# Nanobody substitutions against a DUF2914 domain-containing protein

The target was a DUF2914 domain-containing protein from a hydrothermal vent metagenome.

Target sequence: MTEADDSLGKIYFFTNIRDLTGDTIIHRWIYKGKVKAEISFNIKGKRWRVWSSKNLWHTWTGQWKVEVVNQQNELLLTKIFEFRTVPLKKGTGKKNG

Starting nanobody, numbered sequentially along the chain: QVQLVESGGGLVQAGGSLRLSCAASGSISRVYRMGWYRQAPGKERELVAAIYGGGSTNYADSVKGRFTISRDNAKNTVYLQMNSLKPEDTAVYYCNFRELKSSDFDIYVTSYWGKGTPVTVSS

In silico complex, binder last:
């Protein structure tokens, strides 16, 4: 059995929120049209910064989308990014016992 | 420049009805919330009703079951149907639009206010 220890790509997404105290803001992570994660934030101040992250498997390359929605499921912001992995080095395979 | 034009206020007998309208002129790219506030003499301005872009609504307890907020997206217009009016509904009613702004990783709203339309409910 040959395994390569591919590090997971961890991607962070930040949103700065102003003047929406009392609202719930949701980061929705989407890959190939499917929601892979939703992270909710209760906005408790006039200026409020939130973030979420996701570990992406090395095979989940390509276009990702993070939709930012509110508690009424209204779209507030969309960001699209490309996830790419670094090719594994040949002949340096790691084996964890 | 965005201007909000309110109409429909006036004098009405208790138990009667009024319909307020508020239309936005100028450019509003994304309306986050439309709403009505009211202020009686000597009191603070209070939220009466709000409607969000997805259609959900919020009402003050004092008006639930009597007032209905609605909107016409094509006309950028919000309405307040006020039924079973009581003397305590007497106030100046203000239209409020919140425009959603987003840039890069920032999300916020900008508020616009109408000049107010007086409503007097006689006993």

Nothing was measured in a lab: every structure and every effect on binding was a computed prediction.

## The CDR3 strand and CDR1

When Ile107His was introduced into CDR3 of the starting template, predicted binding was greatly weakened. Ile107 had paired its backbone with target Asn16 and Arg18, and nestled its side chain among target Thr15, Ile17, Val68, Leu76 and Leu77. The variant could not be placed reliably, probably because a polar ring suited this largely aliphatic pocket poorly. Ile107 stayed.

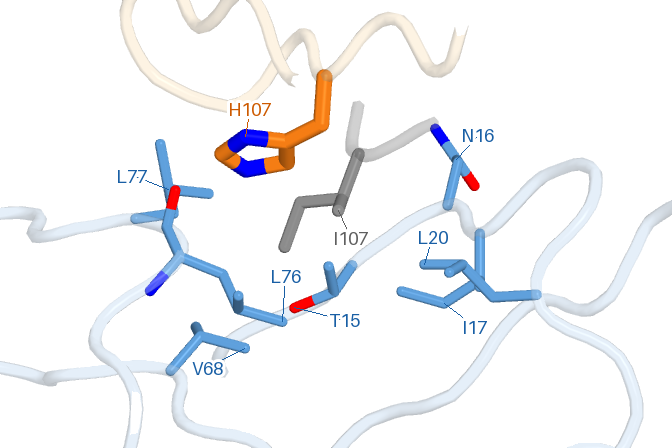
Ile107His laid onto the earlier design's pose, with the old side chain in gray, the new one in orange, and target residues including Thr15, Val68, Leu76 and Leu77 in blue. These views use one predicted model apiece and draw its polar contacts as dashes; the text goes by what most predictions agree on, which may be fewer bonds.

The predicted affinity of the variant pairing Tyr32Val in CDR1 with Phe105Gly in CDR3 came out far behind the template's. Tyr32 had rested against target Leu20 and Leu76 and hydrogen-bonded to target Asp23 and Asn70, while Phe105 had covered target Phe13, Phe14 and Lys79. With both rings gone, no dependable complex emerged. Either loss could have been responsible, and neither substitution was kept.

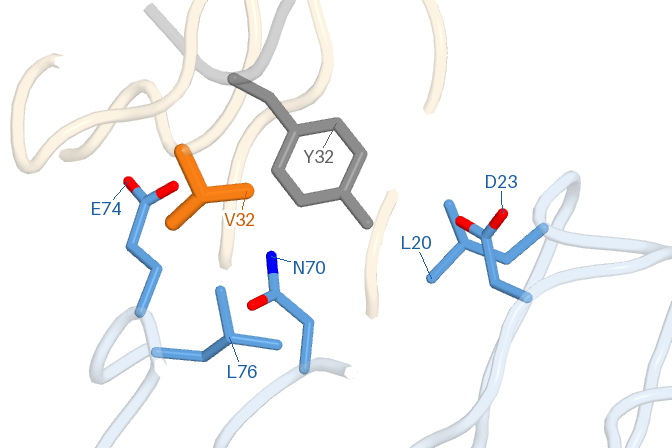
Tyr32Val beside target Leu20, Asp23, Asn70 and Leu76.

In the presence of Tyr108Trp in CDR3, modelled binding appeared enhanced. Both the old and the new ring lay against target Arg18. The larger indole may have offered the arginine a broader face for stacking and cation–π attraction. This variant became the template.

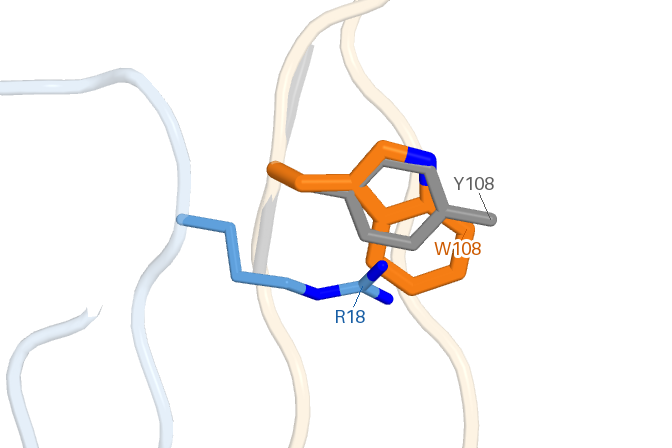
Tyr108Trp next to target Arg18.

When Asp104Asn was introduced into CDR3, predicted binding was essentially unchanged. In this template, Asp104 held target Lys79 through a backbone hydrogen bond, which asparagine preserved. The negative charge therefore seemed dispensable, but with nothing gained, Asp104 remained.

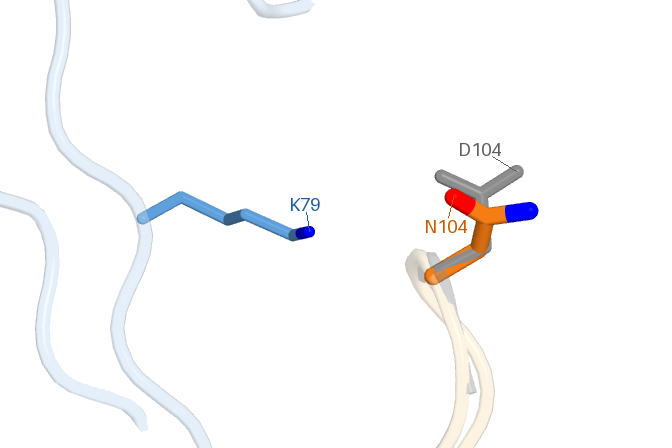
Asp104Asn next to target Lys79.

Set against the template, the variant carrying Tyr32Phe and Ile107Val came out far behind in computed affinity. Phenylalanine lacked the hydroxyl that had linked Tyr32 to target Asp23 and Asn70, and valine shortened the side chain facing target Val68 and its neighbours. Although both changes were conservative, the binder had no credible placement. This variant alone could not separate their effects, and it was dropped.

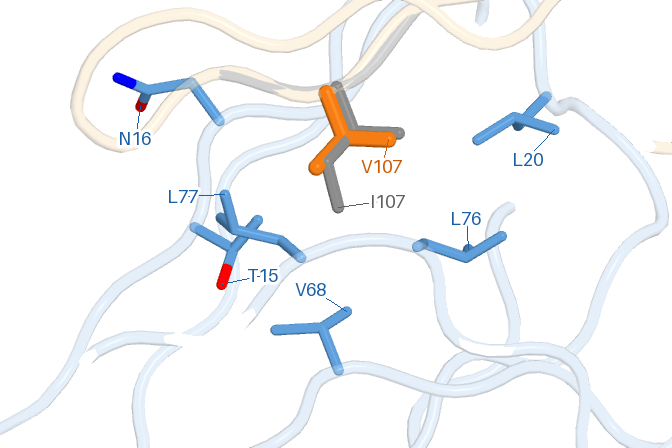
Ile107Val among target Thr15, Val68, Leu76 and Leu77.

With Ser102Met and Asp104Ile together in CDR3, predicted binding appeared diminished. Ser102 had only grazed target Leu76 and Leu77, and methionine settled more fully against Leu77. Ile104, however, lost the backbone hydrogen bond to target Lys79 and merely brushed that lysine and Leu77. A β-branched residue may have shifted the loop, though neither substitution was tested alone. The template stood.

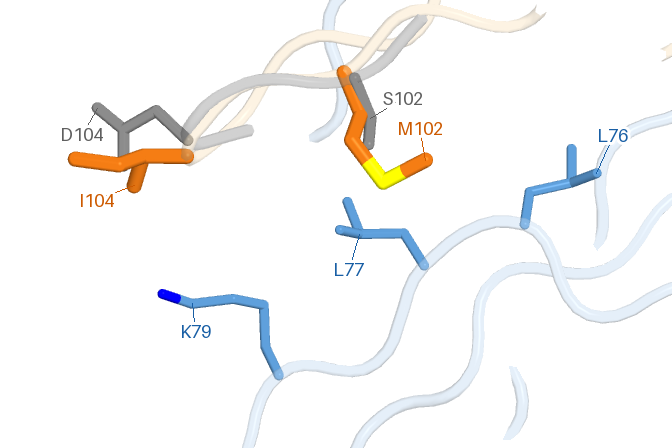
Ser102Met and Asp104Ile near target Leu76, Leu77 and Lys79.

When Tyr32Arg was placed in CDR1, modelled binding was sharply weakened. No trustworthy arrangement of the two proteins was found. Arginine could in principle have paired with target Asp23, but its flexible, charged chain was probably a poor replacement for a ring that lay on target Leu20 and Leu76 while holding a hydroxyl in position. Tyr32 was retained.

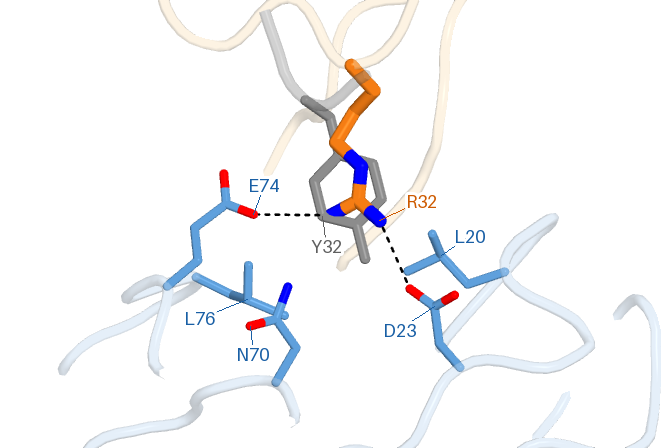
Tyr32Arg with target Leu20, Asp23, Asn70, Glu74 and Leu76.

## Nonpolar contacts along CDR3

The predicted affinity of the variant with Asp104Ile and Val109Ile fell far behind that of the template. The backbone of Asp104 had bonded to target Lys79, and Val109 had sat against target Asp19 and Leu20. The variant gave no reliable complex and was discarded. Asp104Ile had done less harm alongside Ser102Met, which hinted at limited room around binder position 109 without establishing it.

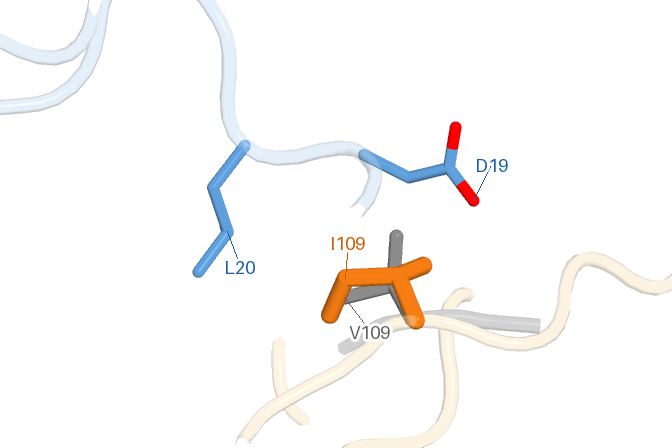
Val109Ile beside target Asp19 and Leu20.

In the presence of Phe105Tyr, computed binding appeared unaffected. Tyrosine kept the contacts with target Phe13 and Lys79, along with the backbone pairing to target Asn16. The added hydroxyl found no evident partner, suggesting that either ring could do the same job. The template kept Phe105.

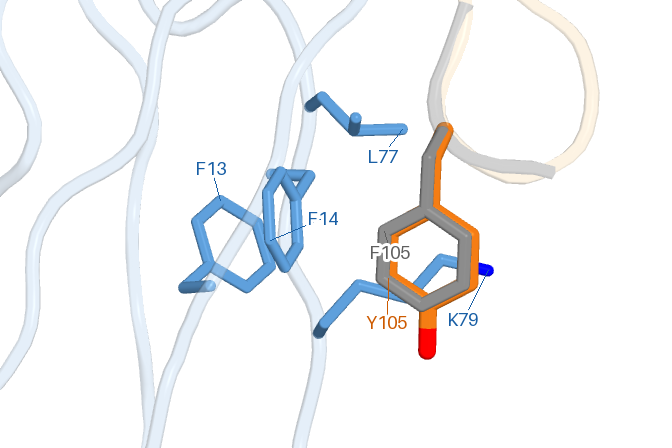
Phe105Tyr with target Phe13, Phe14, Leu77 and Lys79.

When Leu100Met was introduced near the start of CDR3, predicted binding was severely weakened. Leu100 had leaned on target Leu76, whereas the methionine variant could not be positioned with any certainty. Since both side chains are nonpolar, the compact, branched shape of leucine probably mattered. The substitution was not carried forward.

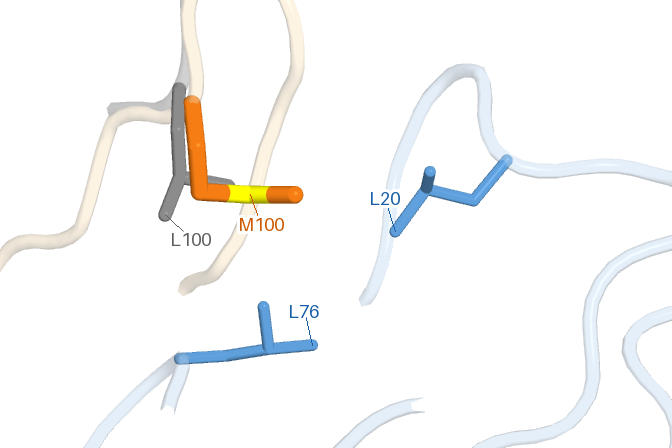
Leu100Met beside target Leu20 and Leu76.

The expected affinity of the variant with Ile107Val alone came out even with the template's. Valine kept the backbone pairing and still met target Thr15, Leu76 and Leu77. It no longer reached target Val68, while binder Phe105 picked up contact with target Phe14. This tolerance pointed to Tyr32Phe as the likely cause of the earlier paired loss, although a combined effect remained possible. Ile107 stayed in the template.

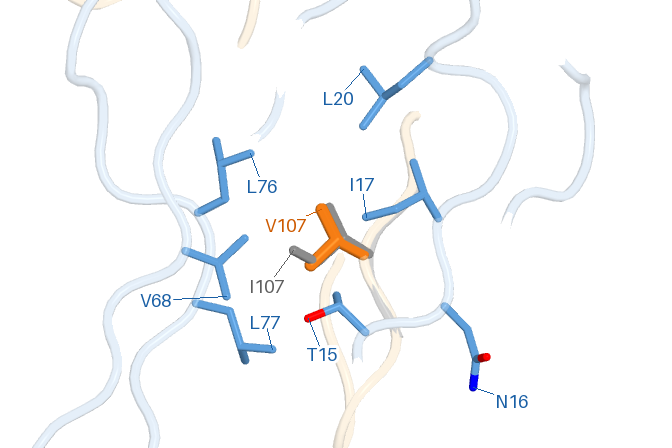
Ile107Val among target Thr15, Ile17, Val68, Leu76 and Leu77.

With Tyr52Lys in CDR2 and Leu100Phe in CDR3, modelled binding appeared greatly diminished. Tyr52 had lain against target Gln72 and Leu100 against target Leu76, but the variant had no convincing bound structure. Phenylalanine may have crowded a site already sensitive to methionine, and lysine gave up a flat packing surface. Their shares of the loss were unresolved, and both were dropped.

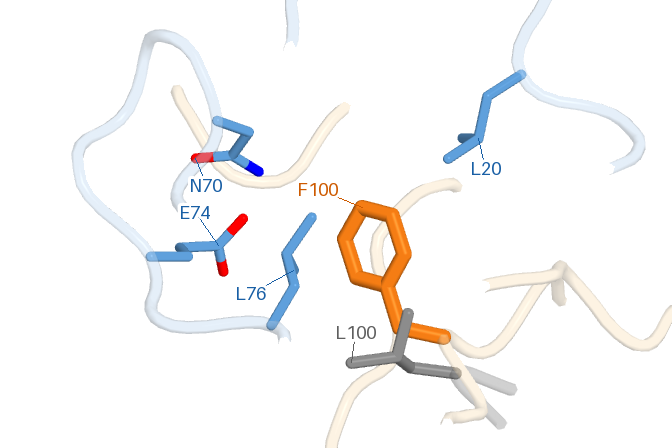
Leu100Phe near target Leu20, Asn70, Glu74 and Leu76.

## Contacts along target Val68 to Lys79

When Ser102Thr was introduced into CDR3, predicted binding was improved. Like serine, threonine made only glancing contact with target Leu76 and Leu77, so the local contacts did not explain the gain. Binder Ser56 in CDR2 newly met target Gln72, perhaps reflecting a small adjustment in how the nanobody sat. This variant became the template.

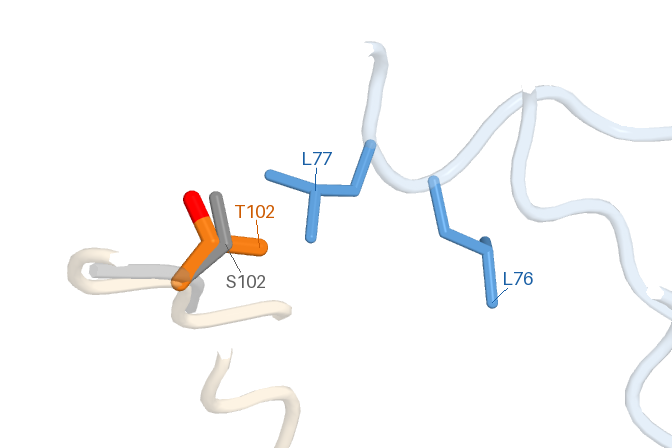
Ser102Thr beside target Leu76 and Leu77.

The computed affinity of the Ile107Tyr variant came out far behind that of the new template. Isoleucine had filled the pocket lined by target Thr15, Ile17, Val68, Leu76 and Leu77, and tyrosine left no dependable placement. Taken with the histidine and valine results, this suggested a pocket that accepted branched aliphatic groups but not bulky, polar rings. Ile107 was retained.

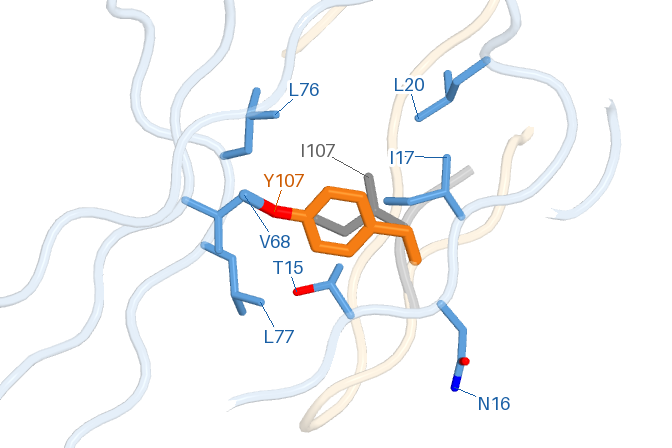
Ile107Tyr among target Thr15, Ile17, Val68, Leu76 and Leu77.

In the presence of Tyr32Gln and Asp104Phe, predicted binding appeared diminished. Gln32 hydrogen-bonded to target Glu74 but gave up the tyrosine's contacts with target Leu20, Asp23, Asn70 and Leu76. Phe104 kept the backbone bond to target Lys79 but lost the salt bridge that Asp104 made in this template. Binder Ser56 also parted from target Gln72, and binder Ile107 from target Thr15. The new hydrogen bond apparently did not offset these losses, and neither substitution was kept.

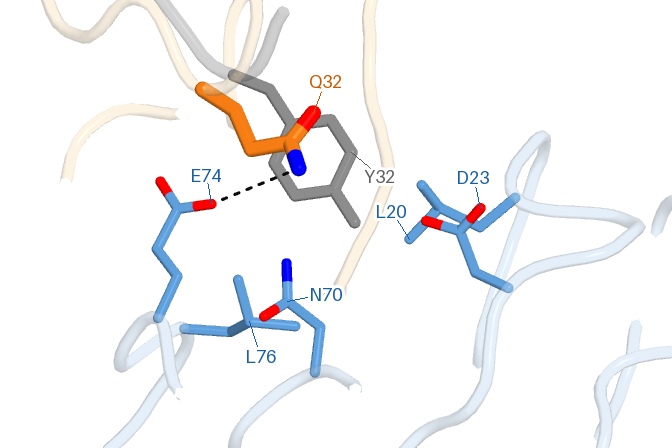
Tyr32Gln with target Leu20, Asp23, Asn70, Glu74 and Leu76.

When Asp104Glu was introduced, modelled binding was left essentially unchanged. Glutamate reproduced both the backbone hydrogen bond and the salt bridge to target Lys79, whose flexible side chain presumably accommodated the longer acid. The template kept Asp104.

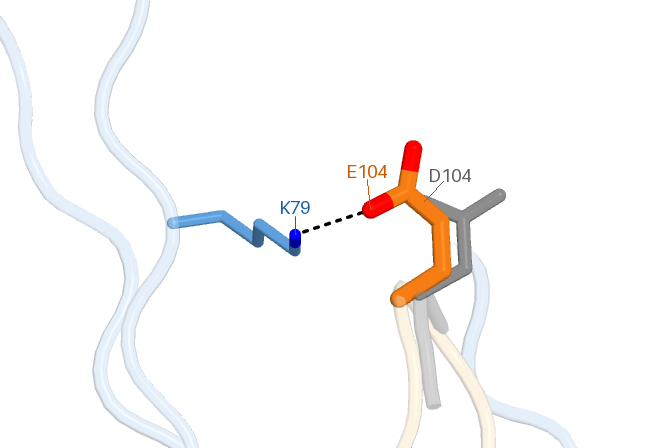
Asp104Glu next to target Lys79.

The predicted affinity of the variant with Tyr52Trp and Gly54Ser, both in CDR2, came out ahead of the template's. Trp52 maintained the contact with target Gln72 using a broader ring. Gly54 had only skimmed target Glu74 in the template, whereas Ser54 rested against it and formed a backbone hydrogen bond to it. Either substitution could have improved the fit to this polar target loop, and both were carried forward.

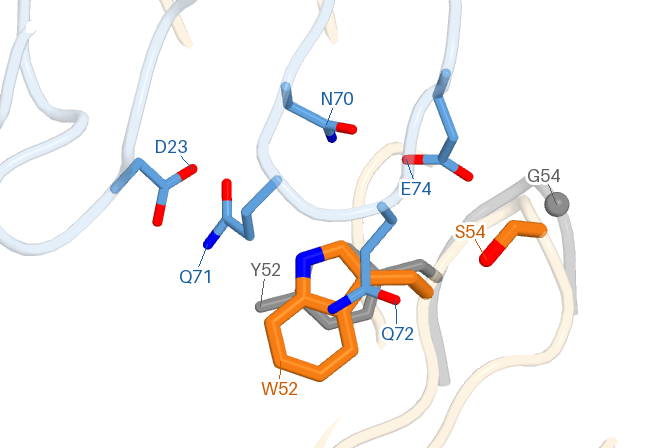
Tyr52Trp and Gly54Ser near target Asn70, Gln71, Gln72 and Glu74.

## The whole interface

The best design combined Tyr52Trp, Gly54Ser, Ser102Thr and Tyr108Trp. Its predicted binding was far better than that of the starting nanobody, and its interface was modelled with confidence.

Final sequence: QVQLVESGGGLVQAGGSLRLSCAASGSISRVYRMGWYRQAPGKERELVAAIWGSGSTNYADSVKGRFTISRDNAKNTVYLQMNSLKPEDTAVYYCNFRELKTSDFDIWVTSYWGKGTPVTVSS

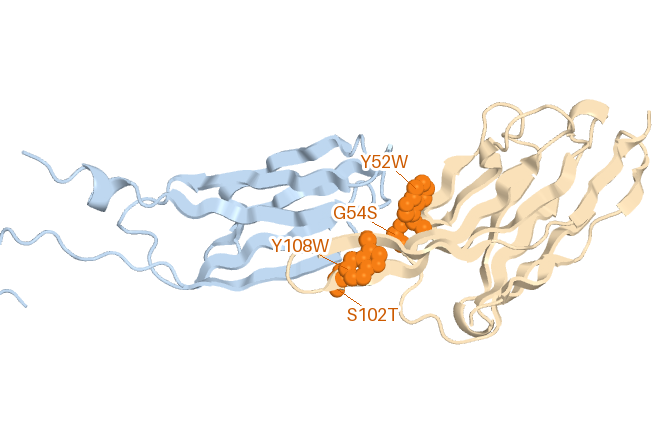
The final complex, with the target in pale blue, the binder in pale orange and the side chains that differ from the start as orange spheres.

The predictions favored a binder whose CDR3 backbone, at positions 105 and 107, paired with the target strand at Asn16 and Arg18. Binder position 107 called for isoleucine or valine in the pocket by target Leu76 and Leu77, and position 100 did best with leucine against target Leu76. In CDR1, Tyr32 supplied both a ring for the target's leucines and a hydroxyl for its Asp23 and Asn70. Every variant that replaced it was predicted to bind worse, though only arginine was tested alone.

Around this core, the predictions favored tryptophan at binder position 108 against target Arg18, threonine at 102, and the Trp52 and Ser54 pair against target Gln72 and Glu74. Binder position 105 accepted phenylalanine or tyrosine. Position 104 accepted aspartate, asparagine or glutamate, each keeping the backbone bond to target Lys79.

The predictions argued against polar rings at binder position 107, methionine at 100 and arginine at 32. Hydrophobic residues at 104, glycine at 105, isoleucine at 109, phenylalanine at 100 and lysine at 52 also looked unfavorable, with the caution that each appeared only alongside another substitution.